# Reading a nanobody's interface with ferredoxin

A lysine one residue from the end of the chain stands out at this site on ferredoxin, an iron-sulfur electron carrier. It follows a helix whose exposed face mixes small alanines with long charged side chains, and the binder, a nanobody, lies along that face.

Target sequence: MAYVVTDACTKCMSCPPVCPVSCIHPAEGEEGLDAVSHVNINPDECIDCGACAGICPVEAIFPESDLPDEQRKFAAENAAYFKS

Starting nanobody: EVQLQASGGGLVQAGGSLRLSCAASGSSADYIIWAWYRQSPGKERELVAKSTESYRDYADSVKGRFTISNDAAKNTVDLQMNSLKPEDTAVYYCNADMFYYTSSGYYREDVWGQGTQVTVSS

Predicted complex (target, then binder):
């Protein structure tokens, strides 16, 4: 199970540094930041620690299992970002 | 079994336009994230455009010239390519990243088309 960034994200860049496995992208200084409306969590690398949700100032980050049906698309969008 | 059928490629002069289309058959996916990729000889495949409900993503080399659009009712995606350059010559692949929702998450099927050649002559 992984955490998921929703469209409430403001790209404030608080969460990538707190991820113990560095699975949140794009981070500050990385390419593609202007092309996305929110950062993404790689579900294949996420260890379900919750640090990102705890630091997010706008509460944009949730466990996948907590997403309401209308927000389930963000789990897909987070995962699809890491397809190159 | 899901299959992608792509069309619209061919030979065009520099400055010209082409429209690529791709359709999925046999899919009951809850959400499809569509993309176009291209590959030139001797180079790795690169993302050209991606379409999600939240955003459109484009390679820097095609911004302002290419437009991705999709029709969820028809399960199709198009790539409108304007102001074509010889550097755009490549095999273009449509891609459907298909998500099927479950009670606790989703399962995923990543489907690729066979590719269509686009050749831009100078």
């Amino acid at each position: 199970m992984a955490y998921v960034v929703t469209d409430a994200c403001t790209k404030c860049m608080s969460c990538p540094p707190v991820c113990p496995v560095s699975c949140i992208h794009p981070a500050e200084g990385e390419e593609g930041l202007d092309a996305v409306s929110h950062v993404n969590i790689n579900p294949d690398e996420c260890i379900d620690c919750g640090a990102c949700a705890g630091i997010c100032p706008v509460e944009a980050i949730f466990p996948e299992s907590d997403l309401p049906d209308e927000q389930r698309k963000f789990a897909a969008e987070n995962a699809a970002y890491f397809k190159s | 079994e899901v299959q992608l059928q792509a069309s619209g490629g061919g030979l065009v002069q520099a400055g010209g336009s082409l429209r690529l289309s791709c359709a999925a058959s046999g899919s009951s996916a809850d959400y499809i994230i569509w993309a176009w990729y291209r590959q030139s000889p001797g180079k790795e495949r690169e993302l050209v455009a991606k379409s999600t409900e939240s955003y459109r993503d484009y390679a820097d080399s095609v911004k302002g010239r290419f437009t991705i659009s999709n029709d969820a009712a028809k399960n199709t995606v198009d790539l409108q390519m304007n102001s074509l350059k010889p550097e755009d010559t490549a095999v273009y692949y449509c891609n459907a990243d298909m998500f099927y929702y479950t009670s606790s998450g989703y399962y995923r099927e990543d489907v690729w088309g066979q590719g269509t050649q686009v050749t831009v002559s100078s």

All structures and binding changes here are a computer model's predictions, and none has been observed. Numbering runs sequentially along each chain, without an antibody scheme. Mutations are always in the binder, and each candidate is built from, and compared with, the best design so far.

## The loops around the target's C-terminal helix

K50 in CDR2 hydrogen-bonds to the backbone of target A80, while Y101 in CDR3 rests on target R72 and bonds to the backbone of K73. Is the binder with K50W/Y101E weaker or stronger?

Much weaker, the model predicts, and it finds no reliable binding position. Tryptophan lacks lysine's flexible amine and glutamate lacks tyrosine's ring, so either loss could be responsible.

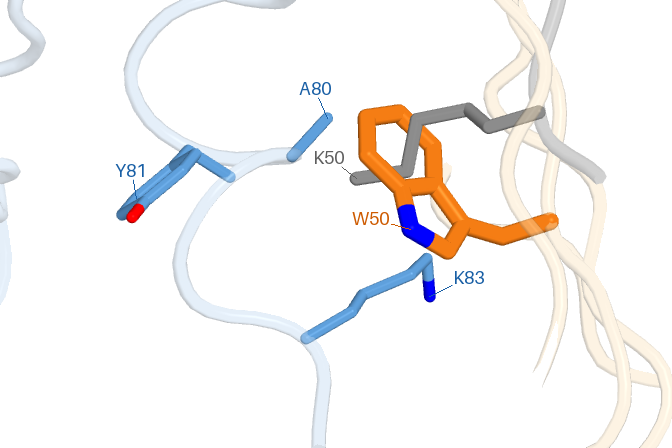
K50W near target A80, Y81 and K83, with the old side chain gray, the new one orange and target residues blue. The close-ups each come from a single predicted structure, whose polar contacts are dashed; only those that persist from model to model count as bonds in the text.

S54 in CDR2 hydrogen-bonds to target E77. Does S54Y improve recognition of the target?

No, predicted recognition worsens sharply. The complex has no convincing arrangement, perhaps because a large ring cannot fit where serine makes its short-range bond.

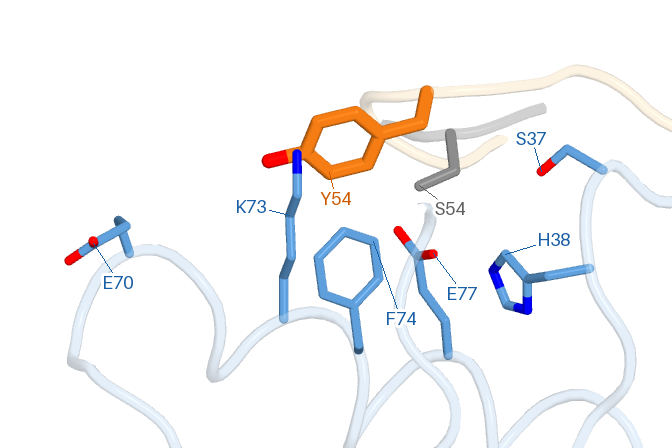
S54Y, overlaid on the earlier pose, near target K73, F74 and E77.

Y106 in CDR3 lies against target E64 and A75. What is your best estimate: does Y106K strengthen, weaken or preserve binding?

It weakens binding greatly, by this estimate, leaving the docking uncertain. Lysine could in principle pair with E64, but the ring's broad surface seems to matter more.

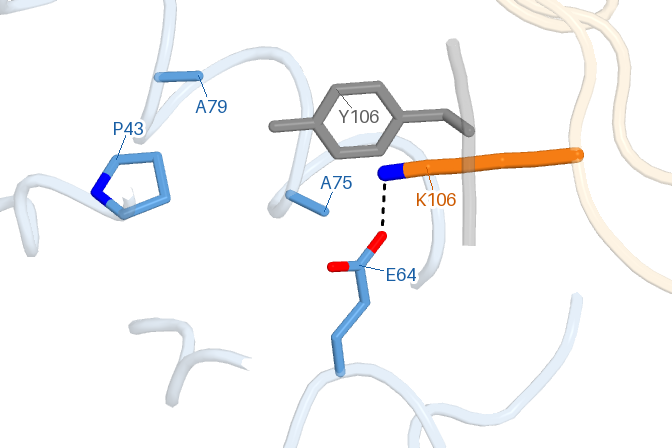
Y106K near target P43, E64 and A75.

E53 in CDR2 forms a salt bridge with target K73, and F99 in CDR3 covers target A76 and A79. With E53Y/F99V, would the binder hold on more firmly?

No, far less firmly in the prediction, which settles on no clear complex. A charge pair and an aromatic cover go together, so the blame cannot be divided.

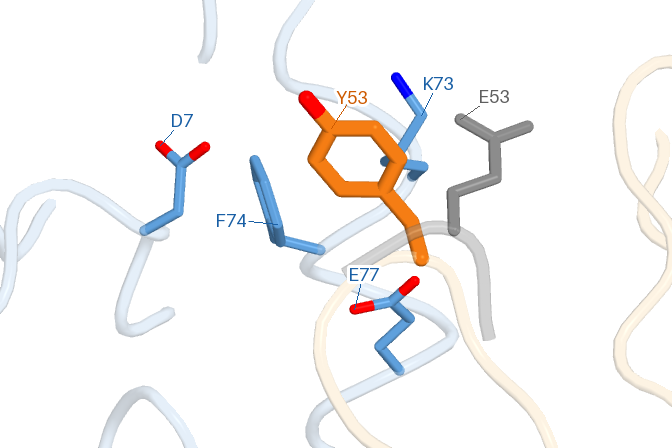
E53Y near target K73, F74 and E77.

## CDR1 and the helix face

Y31 in CDR1 touches target K73, A76 and E77, and hydrogen-bonds to E77. Is Y31D harmful or helpful to the complex?

Helpful, by a large computed margin, and it becomes the best design so far. D31 touches only K73. Binder I33 leaves E77 and gains target A79 and K83, and binder A35 also reaches K83, although the E53 salt bridge disappears. Removing the ring probably lets the binder settle closer to the target's tail, which would explain how a residue with fewer contacts can do better.

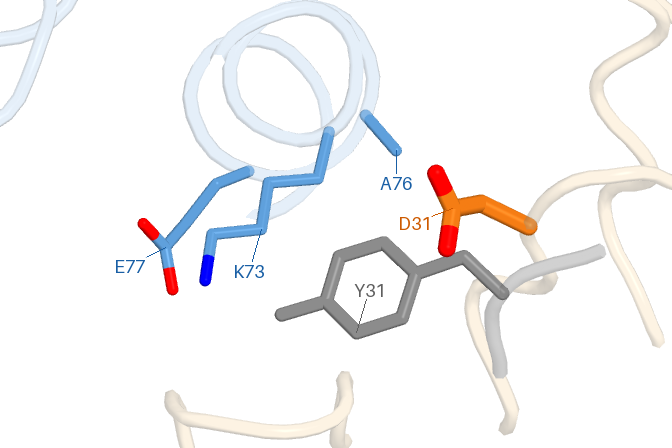
Y31D near target K73, A76 and E77.

I33 in CDR1 now nestles against target A76, A79, A80 and K83. Is there any binding benefit from I33R?

None: it is a severe predicted liability, with no dependable fit. A long, charged side chain is probably ill-suited to a patch of methyl groups bordered by a lysine.

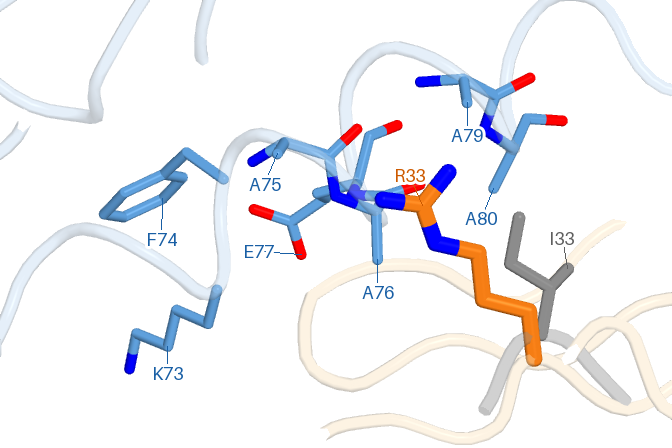
I33R, overlaid on the earlier pose, near target A76, A79 and A80.

Next to I33 and its alanine patch, Y55 in CDR2 leans on target A80 and Y81. Is the binder with I33N/Y55R weaker or stronger?

Neither; predicted binding is about the same, and the pair is not adopted. N33 still touches A76 and A80 and adds a hydrogen bond to the A76 backbone, while R55 bonds to the backbone of the target's A35. These bonds may offset the lost nonpolar contact, though neither mutation is tested alone.

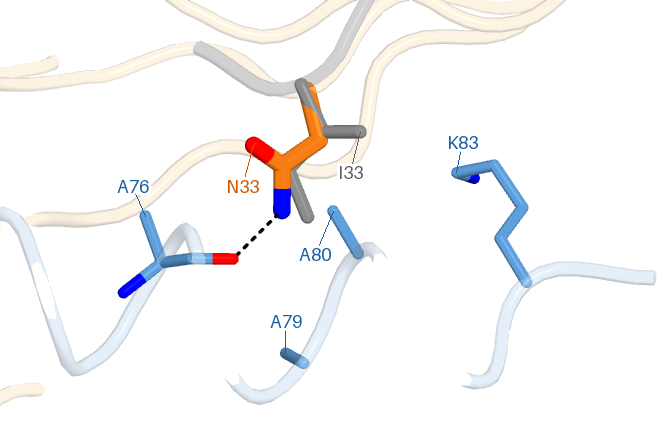
I33N near target A76, A79, A80 and K83.

A nonpolar residue can also replace I33 over target A76, A79, A80 and K83. Does I33F improve recognition?

No, modelled recognition falls steeply. F33 meets A76, E77 and A80 but misses A79 and K83. Binder A35 and L47 lose target K83 and S84, and CDR2 picks up target V36 and H38. The ring appears to lever the binder away from the tail, suggesting that size matters more here than greasiness.

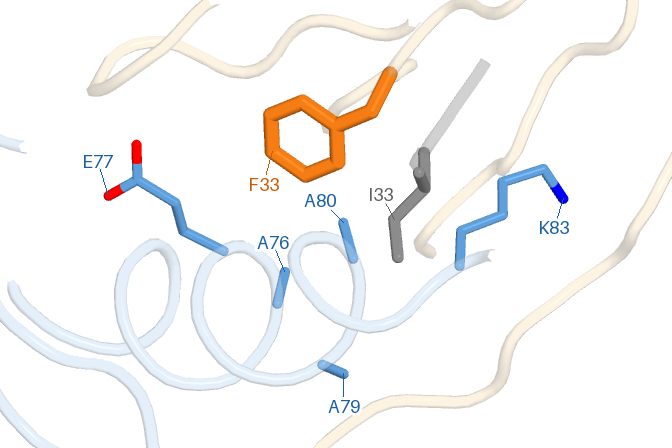
I33F near target A76, E77, A79, A80 and K83.

## The target's backbone and charged helix residues

At this stage K50 hydrogen-bonds to the backbone of target A80, Y81 and K83. Would you estimate that K50G strengthens, weakens or preserves binding?

It weakens binding greatly, by this estimate. G50 makes no lasting target contact, and binder Y55 loses target Y81. Carbonyl oxygens at a helix's C-terminal end lack their usual partners, and lysine's amine likely serves as a positively charged cap for them.

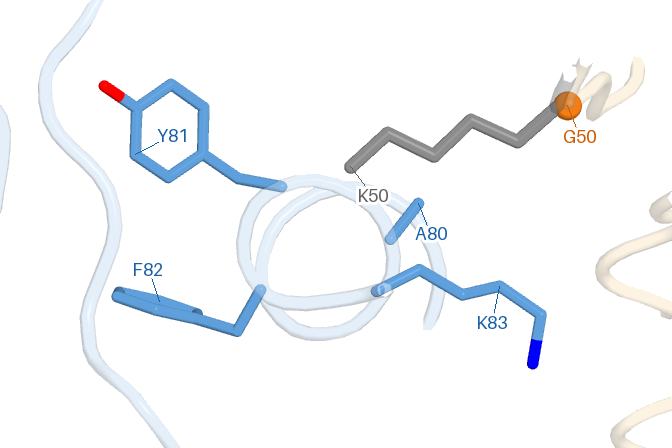
K50G near target A80, Y81, F82 and K83.

G105 in CDR3 hydrogen-bonds through its backbone to target R72. With G105W, would the binder grip more firmly?

No, the grip is expected to loosen. W105 only grazes R72, so its bulk buys little. Glycine may allow a loop shape that presents the backbone to the arginine.

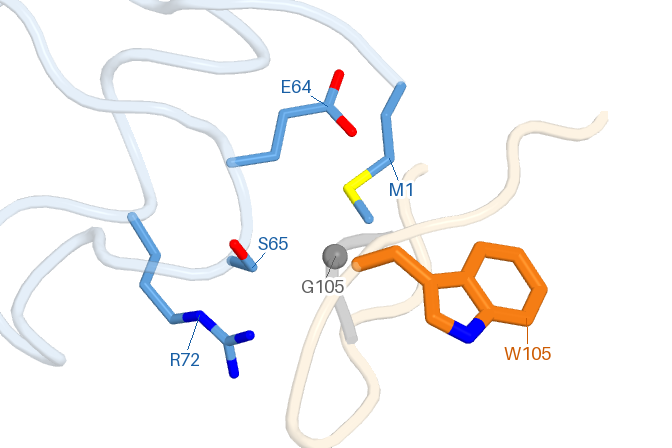
G105W near target E64, S65 and R72.

S54 still bonds to target E77, and Y101 now both rests on target R72 and bonds to its backbone. Is S54D/Y101F harmful or helpful?

Helpful, according to the model, and both mutations join Y31D in the best design so far. D54 forms a salt bridge with target K73, despite sitting near the like-charged E77. F101 keeps the R72 contact without the hydroxyl. Binder D31 moves from K73 to A76, and K50 adds contact with A80. The new charge pair is a plausible cause, but neither mutation can be credited alone.

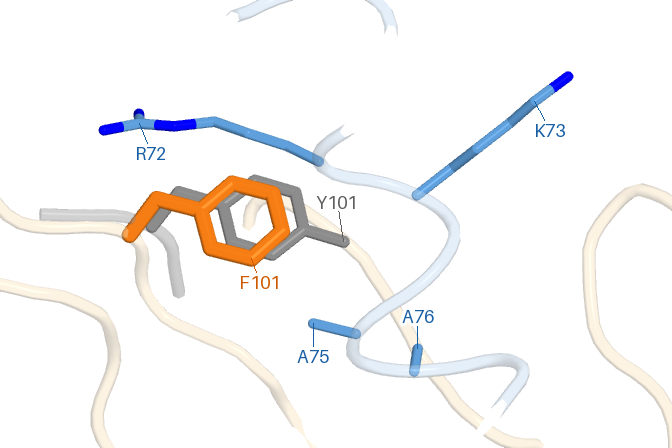
Y101F near target R72, K73, A75 and A76.

I33 still covers the target's alanines and K83, and F101 lies on target R72. Is there any binding benefit from I33F/F101Y?

None; the computed penalty is large. Y101 touches R72, K73 and A76, but F33 again misses A79 and K83. CDR2 drifts toward target V36 and S37, and K50 loses its bond to A80. The resemblance to I33F alone points to that mutation, so this says little about the restored hydroxyl.

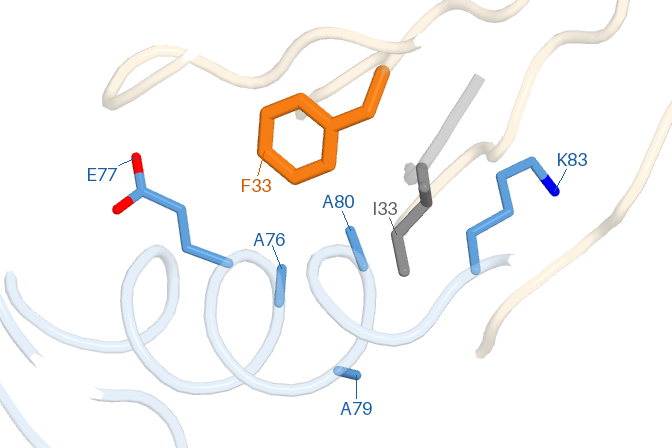
I33F near target A76, E77, A79, A80 and K83.

## The edges of the site

Y106 continues to cover target E64 and A75. Is the binder with Y106H weaker or stronger?

Far weaker in the prediction, with no well-defined complex. Histidine keeps a ring, but a smaller, more polar one. Together with Y106K, this suggests that the spot needs tyrosine's wide face.

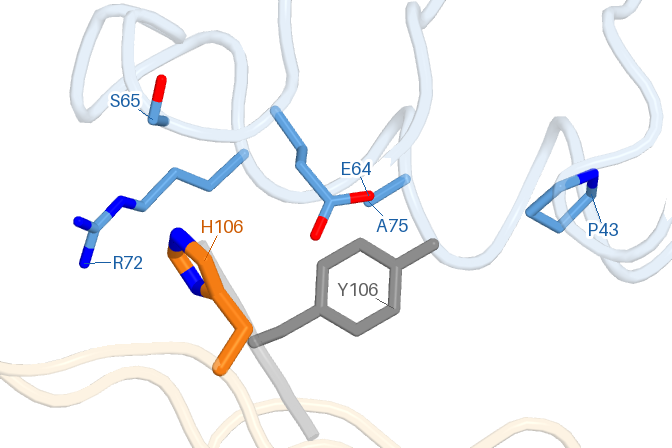
Y106H, overlaid on the earlier pose, near target P43, E64 and A75.

N95, at the base of CDR3, hydrogen-bonds to target K83. Does N95Y improve recognition?

No, predicted recognition is much worse, and the model cannot place the binder reliably. Tyrosine probably crowds the space that receives the lysine while removing a partner for its amine.

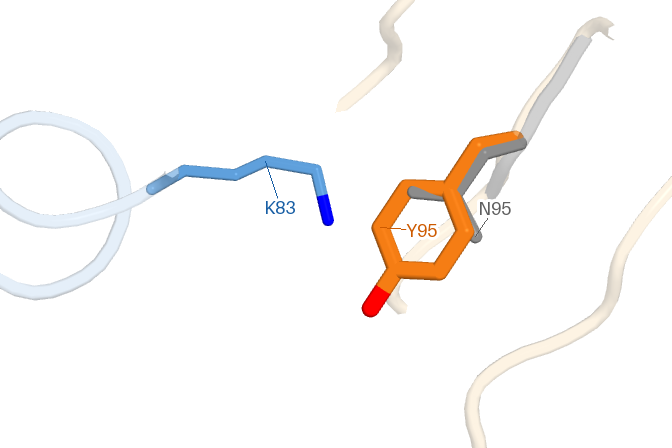
N95Y, overlaid on the earlier pose, near target K83.

E53 by now only brushes target K73. By your best estimate, does E53Y alone strengthen, weaken or preserve binding?

It weakens binding greatly, by this estimate. Y53 gains contact with K73 and E77, but binder Y55 loses target E77 and Y81. The new ring may displace its neighbor, and the lost negative charge near K73 may count too. A residue with little direct contact is not necessarily free to change.

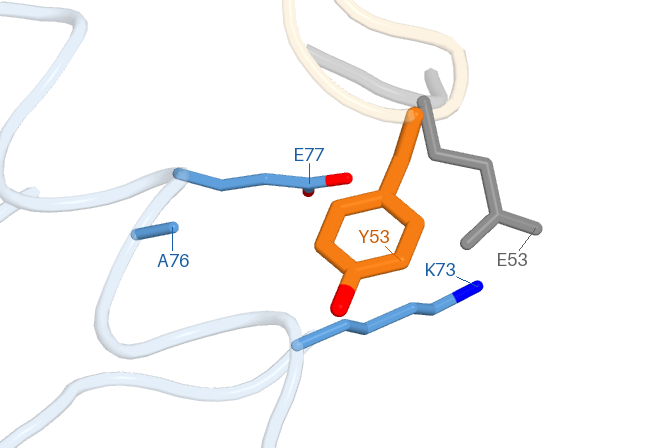
E53Y near target K73, A76 and E77.

D97 in CDR3 forms a salt bridge with target K83. With D97W, would the binder hold on more firmly?

No, less firmly, the model suggests. W97 lies against A79 and K83, but binder I33 loses both and framework Y37 loses K83. CDR2 moves against target E77, bringing the like-charged E53 close. Tryptophan seems to sacrifice a charge pair merely to take over contacts that others already make.

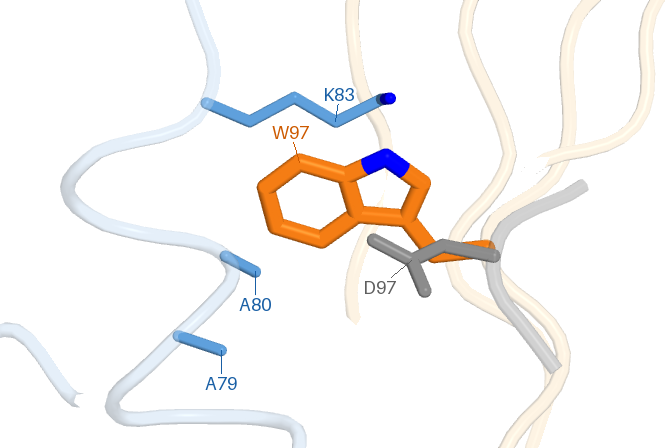
D97W near target A79, A80 and K83.

## The middle of the helix face

I33 spans target A76, A79, A80 and K83, while Y55 touches target E77, A80 and Y81. Is I33V/Y55L harmful or helpful?

Harmful, by the model's reckoning. V33 no longer reaches A79, and L55 keeps only A80. Binder T52 and D54 gain hydrogen bonds to E77, but D31, Y37 and K50 each lose a contact. Both replacements are smaller and, unlike those in I33N/Y55R, cannot hydrogen-bond through their side chains, which may explain the net loss.

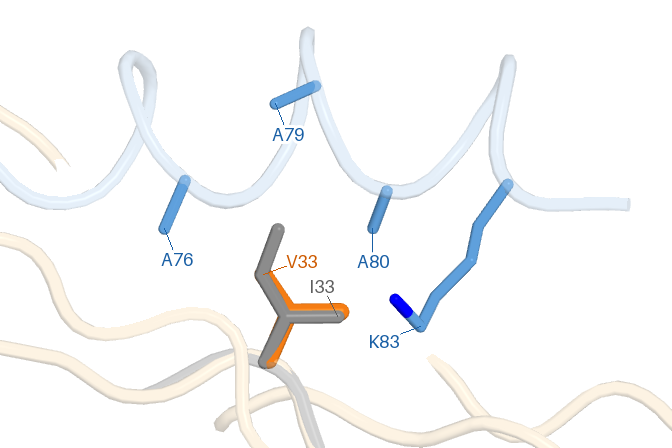
I33V near target A76, A79, A80 and K83.

K50 touches target A80 and bonds to the backbone of A80, Y81 and K83, while nearby T52 skims target A76, E77 and A80. Is there any binding benefit from K50R/T52S?

None; the pair is a heavy predicted liability. The binder shifts, R50 keeps only the Y81 and K83 bonds, and S52 meets E77. Binder E53 regains its salt bridge, but I33 and A35 lose target K83, and D31 approaches the like-charged E77. Arginine's flat, wide tip may cap the helix less neatly than lysine, although T52S could also contribute.

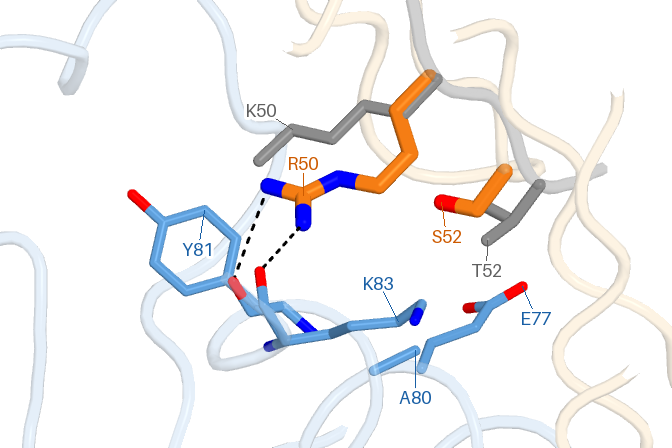
K50R/T52S near target E77, A80, Y81 and K83, with the old binder overlaid on the new pose.

## The complex as a whole

The best design overall carries Y31D/S54D/Y101F. It is predicted to bind far better than the starting nanobody, with a confidently modelled interface.

Final nanobody: EVQLQASGGGLVQAGGSLRLSCAASGSSADDIIWAWYRQSPGKERELVAKSTEDYRDYADSVKGRFTISNDAAKNTVDLQMNSLKPEDTAVYYCNADMFYFTSSGYYREDVWGQGTQVTVSS

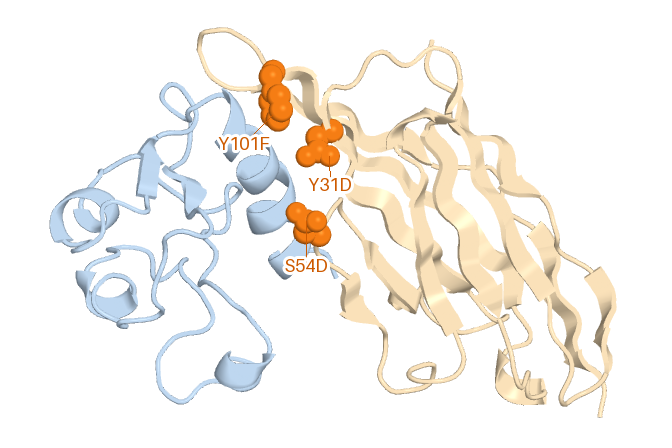
The final complex, with the target pale blue, the binder pale orange and the side chains that differ from the start as orange spheres.

## What ferredoxin wants from a binder

The predictions favor a close fit around the helix end and tail. Binder K50 caps the backbone of target A80, Y81 and K83. The side chain of K83 takes a hydrogen bond from N95 and a salt bridge from D97, with binder A35 and Y37 alongside it, and Y37 and L47 meet target S84.

Along the helix, they favor small aspartate over tyrosine at binder position 31 and a medium-sized side chain at 33. Isoleucine covers the target's alanines well, and asparagine is tolerated together with R55. Binder Y55 covers target A80 and Y81, and D54, introduced with F101, pairs with target K73. E53 is best left in place.

In CDR3, the favored design keeps rings: F99 on target A75 and A76, F101 on R72, and Y106 on E64 and A75. Glycine suits position 105, and binder R108 forms a salt bridge with target D44, a contact no mutation tests.

The predictions argue against added bulk at binder positions 33, 53, 54, 95, 97 and 105, and against replacing K50 or Y106. New contacts elsewhere do not appear to repay a loosened hold on the target's K83.